# Reading a nanobody interface, swap by swap

Our target was a bacterial CoA-binding domain-containing protein: MLSEETIYSFLNARSLAVFGVSRDPEKYGYKVYKTLKEKWLRVFAINPRADEVDGDPVYPNLHALPETPEAIVTVVPPEVTKQVVTDVLAAGIRKIWMQPGSEHEEAVRQAQESGATVVHGGPCIMVVAKTHLR

Our starting binder was this nanobody: QVQLVEYGGGSVQAGGYLRLSCVASGSISSFTFMGWYRQAPGKERELVASIFSGGLTNYADSVKGRFTISRDNAKNTVYLQMNSLKPEDTAVYYCAAIRITPTVTTYWGQGTQVTVSS

Computed backbone of the complex, before any changes:
Amino acid sequence: MLSEETIYSFLNARSLAVFGVSRDPEKYGYKVYKTLKEKWLRVFAINPRADEVDGDPVYPNLHALPETPEAIVTVVPPEVTKQVVTDVLAAGIRKIWMQPGSEHEEAVRQAQESGATVVHGGPCIMVVAKTHLR
Amino acid sequence: QVQLVEYGGGSVQAGGYLRLSCVASGSISSFTFMGWYRQAPGKERELVASIFSGGLTNYADSVKGRFTISRDNAKNTVYLQMNSLKPEDTAVYYCAAIRITPTVTTYWGQGTQVTVSS
């Protein structure tokens, strides 16, 4: 059961990385990235198969980022989310948002057992960010 | 304003089947994402199956090979065919959808109960 406290704890992160950013303006990952860029000063895009989106850099993986983000958002298929969560927990990141369609039950359990704040089970960060952040 | 309504829940013996329908009251062509979630008592809501506007589908490991998600755009309906049902599939099943243009909106159904007895 997700609480308002879990969501608010995530929203207080000062930097985010988004896994699954697409260059295609019609795709989910692009829209997530663009929405978050409007609301946060520090949003990094991660996609192993792209190198830029709208002139912004896209990084191949978490280790290529210029700094460790406080929180991450997944917009990747569930099986990819599982590996992403393993990597981000190993890097010490403990704020994780799994977009609708990106959730993986085992990944949720693994992250929660490691003490992470995990948003999953349907909340859309684009909707929440527009409602709670100006 | 789109409403989503789930149909087809009920009680069935283990090994049986059910077909859930999620009927949208408005244009379905605007949905980027539609999916089925379920929540068993005392558990968190989990993704069961999803379908994106481009046709890409994904399934939870626990239902892969047993459940099939499909979409009929002419009827504004998304289906979940549930075969080889197990007691562990007992939950309230919810339909969800996301429209991202012109504004990002999430829609949820009220849920339909599925009960699988051993």

Let's look at the site, numbering each chain sequentially rather than by an antibody scheme. The target offered helical residues Y28, K31, M126 and V127 to the binder's CDR1 and CDR3, and a loop around P100 and G101 to CDR1 and CDR2. The binder's framework reached further, to target E103, H120, G121 and G122.

Every structure and outcome you'll hear about was computed, not measured.

## 1. F52S and I100L

We began with binder F52, in CDR2, which rested against target Y28 and G101, and binder I100, in CDR3, which touched target K31. In terms of predicted binding, the pair was a large step backward from the starting design. No reliable pose emerged. Serine may have been too small and polar to cover Y28, though we can't separate the swaps.

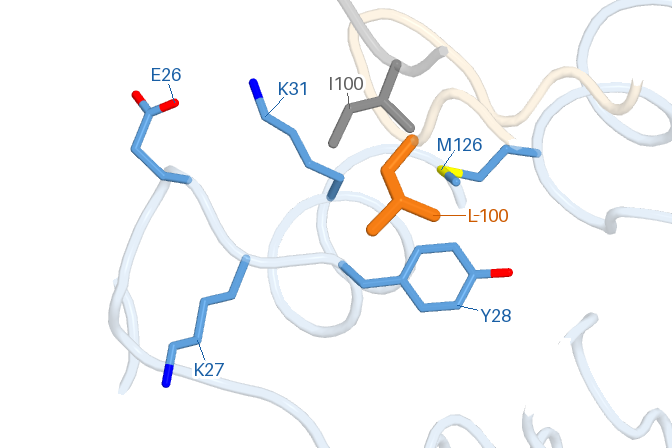
I100L overlaid on the earlier pose near target Y28 and K31, with the old side chain gray, the new orange and the target blue. Dashes in these pictures mark polar contacts in a single prediction; a bond that most other predictions lack is treated as absent in the text.

## 2. N58Y and I100L

Binder N58, in CDR2, touched target P78, while I100 again started beside target K31. This candidate was predicted to stick about as well as the starting design, which we kept. Y58 lay against target P77 and P78, and L100 added target Y28, but binder V104 lost target V127. Perhaps gains and losses canceled. Leucine at 100 was evidently tolerable here.

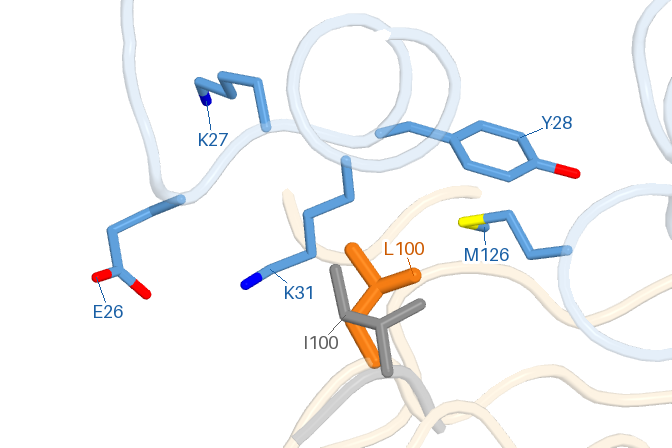
I100L among target E26, K27, Y28, K31 and M126.

## 3. I100L and V104N

Both swaps fell in CDR3, where I100 met target K31 and V104 met target M126 and V127. Predicted binding was far worse than the starting design's. The pose changed: L100 moved to target L2, P123, V127 and V128, and N104 hydrogen-bonded to the target backbone at G122 and C124. Losing a greasy valine may have unseated the loop, and the new hydrogen bonds didn't compensate.

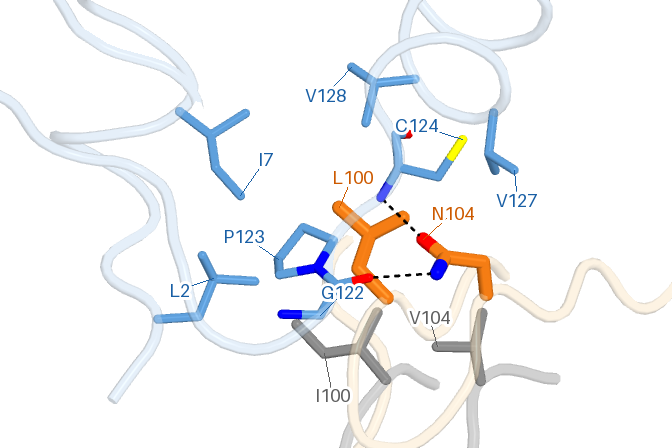
I100L and V104N near target L2, G122, C124 and V127, with the old binder overlaid on the new pose.

## 4. T32Y and S50H

Binder T32, in CDR1, leaned on target Y28, and S50, in CDR2, only grazed target G101. These swaps appeared to compromise predicted binding severely. The model couldn't place the binder with confidence. Both replacements were bulkier, so crowding was a plausible cause.

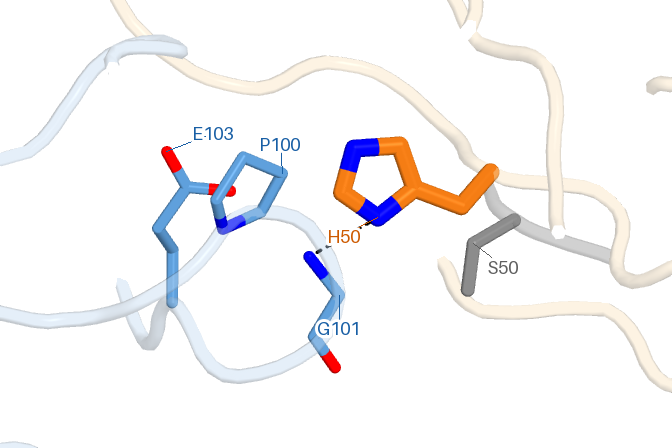
S50H beside target P100, G101 and E103.

## 5. S50D and F52L

Now consider two CDR2 neighbors: S50, at the edge of target G101, and F52, against target Y28 and G101. Against the starting design, the predicted advantage went heavily to the original. The pose was uncertain. Aspartate may have put a charge where water could hardly reach it, but leucine's share was unknown.

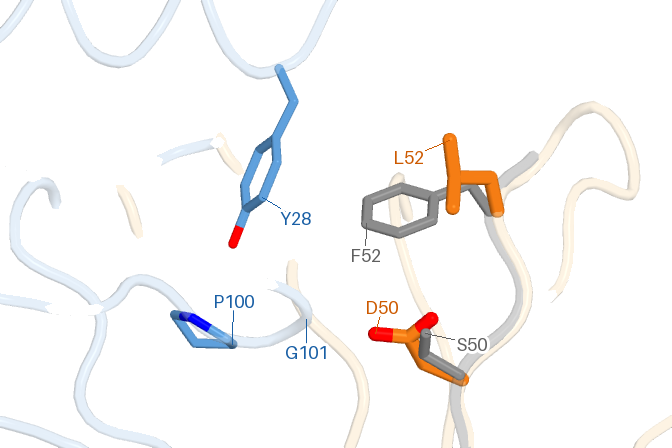
F52L and S50D overlaid on the earlier pose, with target Y28, P100 and G101.

## 6. T32D and F52S

Binder T32 and F52 both touched target Y28, with F52 also reaching G101. The computed outcome for target engagement was a large loss, with no dependable pose. An acid and a small alcohol probably made poor company for the tyrosine's ring.

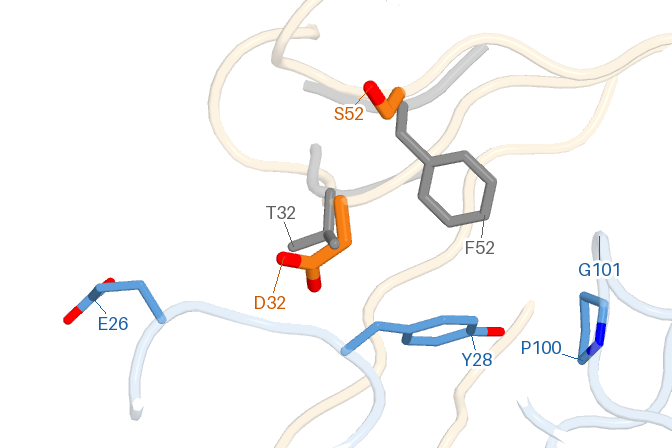
F52S and T32D overlaid on the earlier pose, near target E26, Y28 and G101.

## 7. F52L and I100W

This candidate shrank binder F52, beside target Y28 and G101, and enlarged I100, beside target K31. For predicted binding, it was a long step back from the best design so far. No convincing complex formed. Tryptophan may have been too bulky, although it wasn't tested alone.

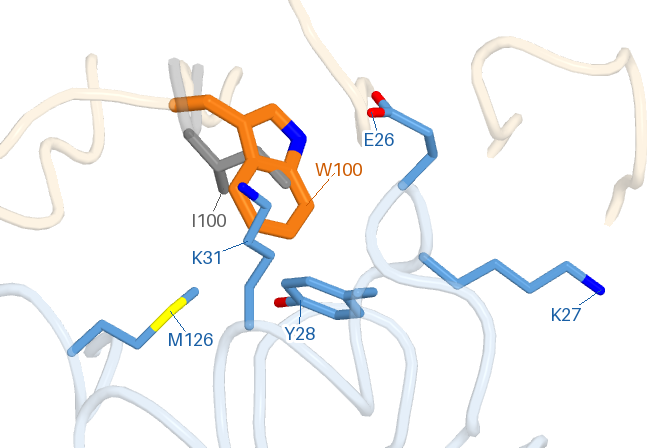
I100W overlaid on the earlier pose, near target Y28, K31 and M126.

## 8. I98R and I100L

Binder I98, in CDR3, nestled among target Y28, P100 and C124, while I100 touched target K31. The variant was expected to stick far worse than the best design so far. Its placement was unresolved. Since candidate 2 tolerated I100L, I'd suspect the arginine, which brought charge into a largely nonpolar spot.

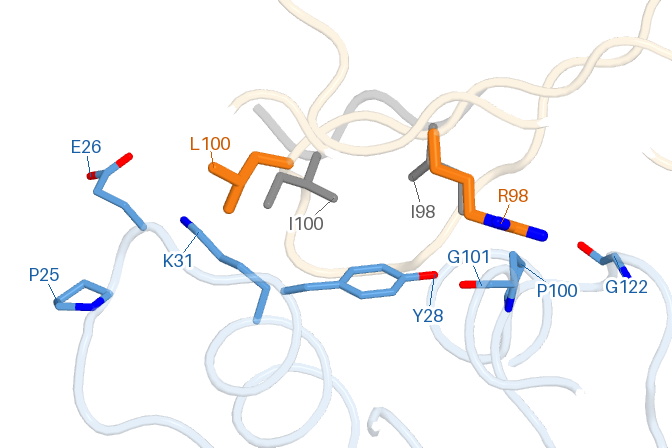
I98R and I100L overlaid on the earlier pose, near target Y28, K31 and P100.

## 9. F33L and I100G

Binder F33, in CDR1, covered target P100 and G101, and I100 lay against target K31. Modelled binding fell far below that of the best design so far, and no trustworthy pose remained. Leucine lacks the flat face that suits a proline and glycine, and glycine may have loosened CDR3.

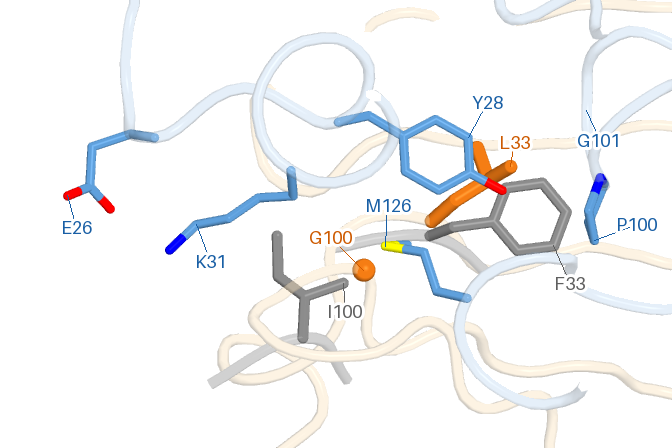
I100G and F33L overlaid on the earlier pose, near target K31, P100 and G101.

## 10. L56G and I100T

Binder L56, in CDR2, had no consistent target contact, whereas I100 touched target K31. The pair appeared to boost predicted binding, and we carried both swaps forward.

T100 still lay against target K31, but now hydrogen-bonded to it and touched M126. Binder T32 also gained a hydrogen bond to K31, while binder Y37 reached target P100 and N58 reached target P77. Threonine plausibly suited lysine, offering a methyl for its stalk and a hydroxyl for its tip. G56 made no lasting contact, but could have helped indirectly.

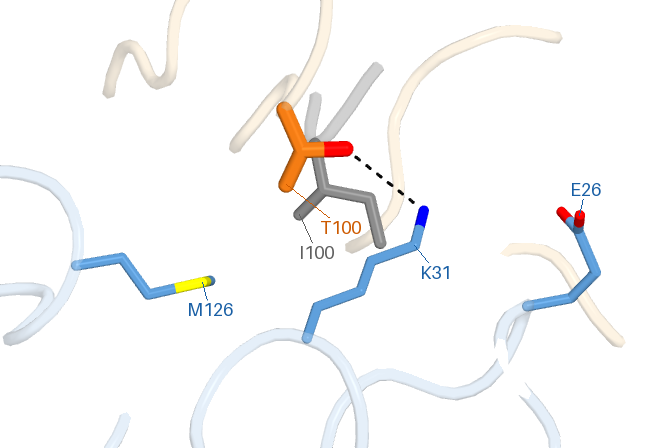
I100T beside target E26, K31 and M126.

## 11. F52I and T106G

In the updated design, binder F52 rested on target Y28, and T106, in CDR3, skimmed target C124 and V127. The predicted comparison strongly favored the best design so far. The variant had no settled pose. Isoleucine's branching near the backbone might have fitted badly, or glycine might have destabilized CDR3.

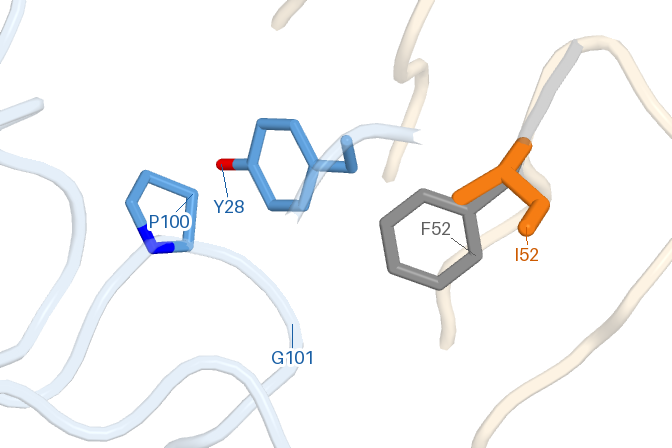
F52I overlaid on the earlier pose, with target Y28, P100 and G101.

## 12. F52I and T100L

Again binder F52 started against target Y28, while T100 hydrogen-bonded to target K31 and touched M126. The predicted outcome was a large loss, without a credible pose. Leucine couldn't supply that hydrogen bond, but F52I, shared with the previous candidate, was also suspect.

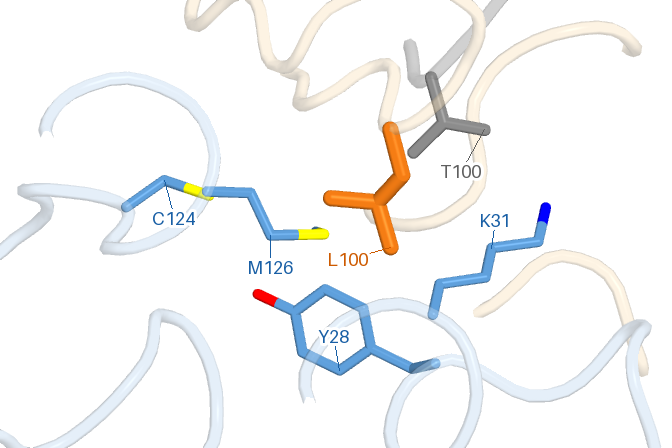
T100L overlaid on the earlier pose, near target Y28, K31, C124 and M126.

## 13. F33R and V104G

Binder F33 by now spanned target Y28, P100 and G101, and V104 met target M126, V127 and K130. In predicted binding, this was a major retreat from the best design so far. The model found no firm arrangement, perhaps because two hydrophobic anchors disappeared together.

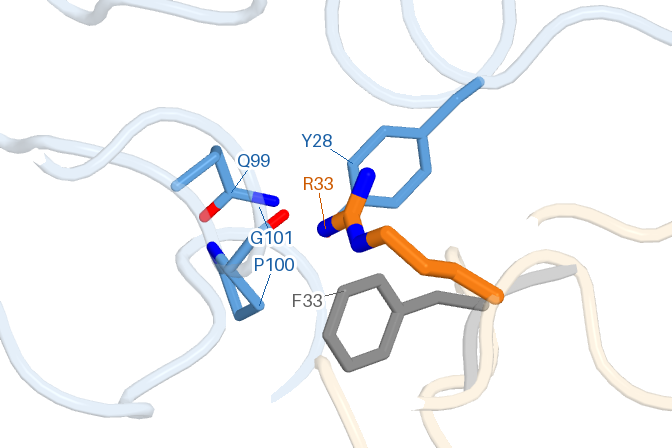
F33R overlaid on the earlier pose, near target Y28, Q99, P100 and G101.

## 14. F33Q and I98V

Binder F33 and I98 shared target Y28 and P100, with F33 extending to G101 and I98 to C124. This binder was predicted to hold on much less well than the best design so far. Its pose was doubtful. A polar amide and a shorter side chain probably left that patch poorly covered.

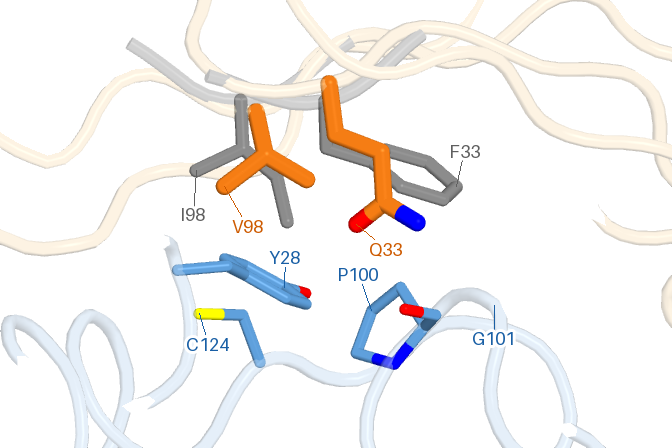
F33Q and I98V overlaid on the earlier pose, with target Y28, P100, G101 and C124.

## 15. N58L and I98L

Binder N58 touched target P77 and P78 and hydrogen-bonded to the G101 backbone. Binder I98 met target Y28, P100 and C124. Expected binding was far worse than that of the best design so far.

L58 kept the prolines but lost the hydrogen bond, and L98 lost target P100. Binder T32 lost its bond to target K31, and Y37 lost both P100 and a bond to the G101 backbone. Small changes in shape and polarity apparently spread across the interface.

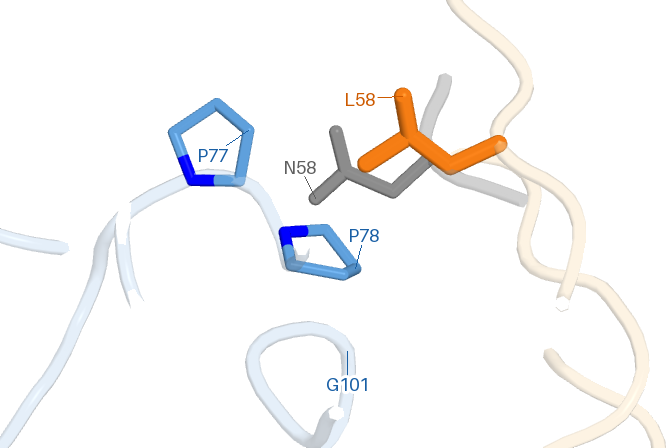
N58L beside target P77, P78 and G101.

## 16. S50A and F52L

Binder S50 brushed target G101, and F52 lay against target Y28. These swaps appeared to improve predicted binding over the best design so far, and both were kept.

A50 and L52 preserved those contacts, and binder S53 gained a hydrogen bond to the target's E26 backbone. The smaller pair may have let CDR2 settle in. Recall that F52L fared badly alongside S50D or I100W, on the starting design. Its value seemed to depend on its company.

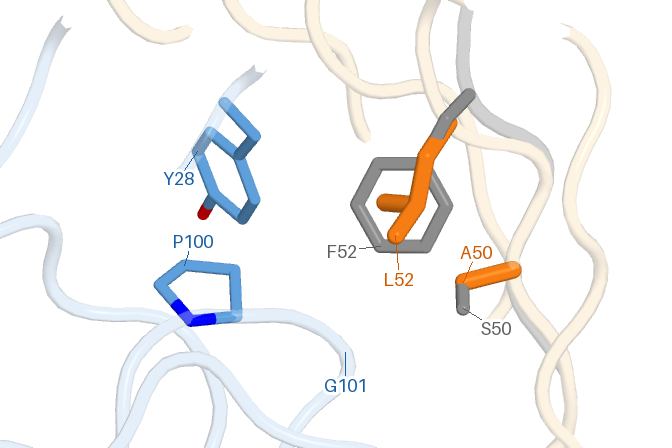
F52L and S50A with target Y28, P100 and G101.

## 17. N58H and T106V

Binder N58 still touched target P77 and P78 and bonded to the G101 backbone, while T106 grazed target C124 and V127. The predicted advantage lay overwhelmingly with the best design so far. No pose was convincing. Histidine may have missed asparagine's hydrogen-bond geometry, though valine could have contributed.

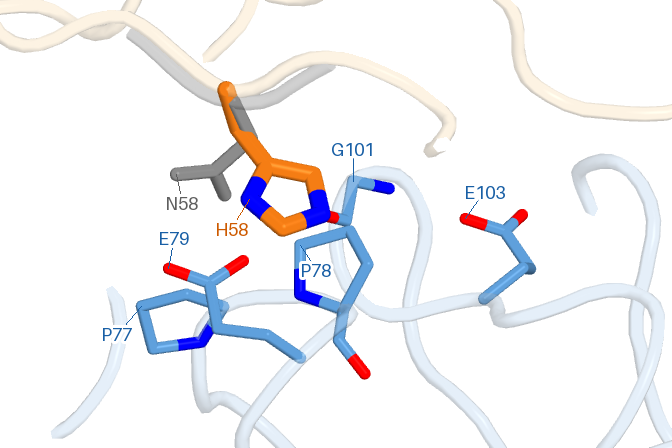
N58H overlaid on the earlier pose, near target P77, P78 and G101.

## What this target wanted

Our overall best was candidate 16, carrying S50A, F52L, L56G and I100T: QVQLVEYGGGSVQAGGYLRLSCVASGSISSFTFMGWYRQAPGKERELVAAILSGGGTNYADSVKGRFTISRDNAKNTVYLQMNSLKPEDTAVYYCAAIRTTPTVTTYWGQGTQVTVSS

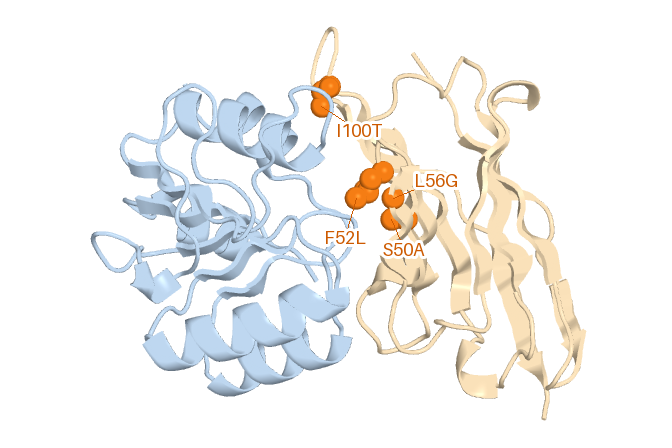
The final complex, with the target pale blue, the binder pale orange and the changed side chains as orange spheres.

It had a confidently modelled interface and better predicted binding than the start. Remember that swaps came in pairs, so the lessons for individual positions are inferences.

The predictions favored hydrophobic cover for target Y28, P100, G101 and C124: an aromatic at binder 33, isoleucine at 98, and leucine at 52 with a small, uncharged neighbor at 50. Binder V104 covered target M126 and V127. Polar groups paid off where they had partners, with binder T32 and T100 at target K31, S53 at the E26 backbone and N58 at the G101 backbone.

The framework, never varied, contributed too. Binder Y37 and E44 hydrogen-bonded to target E103 and H120, respectively, and binder K43 and K64 formed salt bridges with target E105 and E79.

What should you avoid? The predictions went against candidates with charge at binder 33, 50 or 98, bulky rings at 32 or 50, tryptophan at 100, serine or isoleucine at 52, or no hydrophobic side chain at 104. They favored a close nonpolar fit, edged with well-placed hydrogen bonds.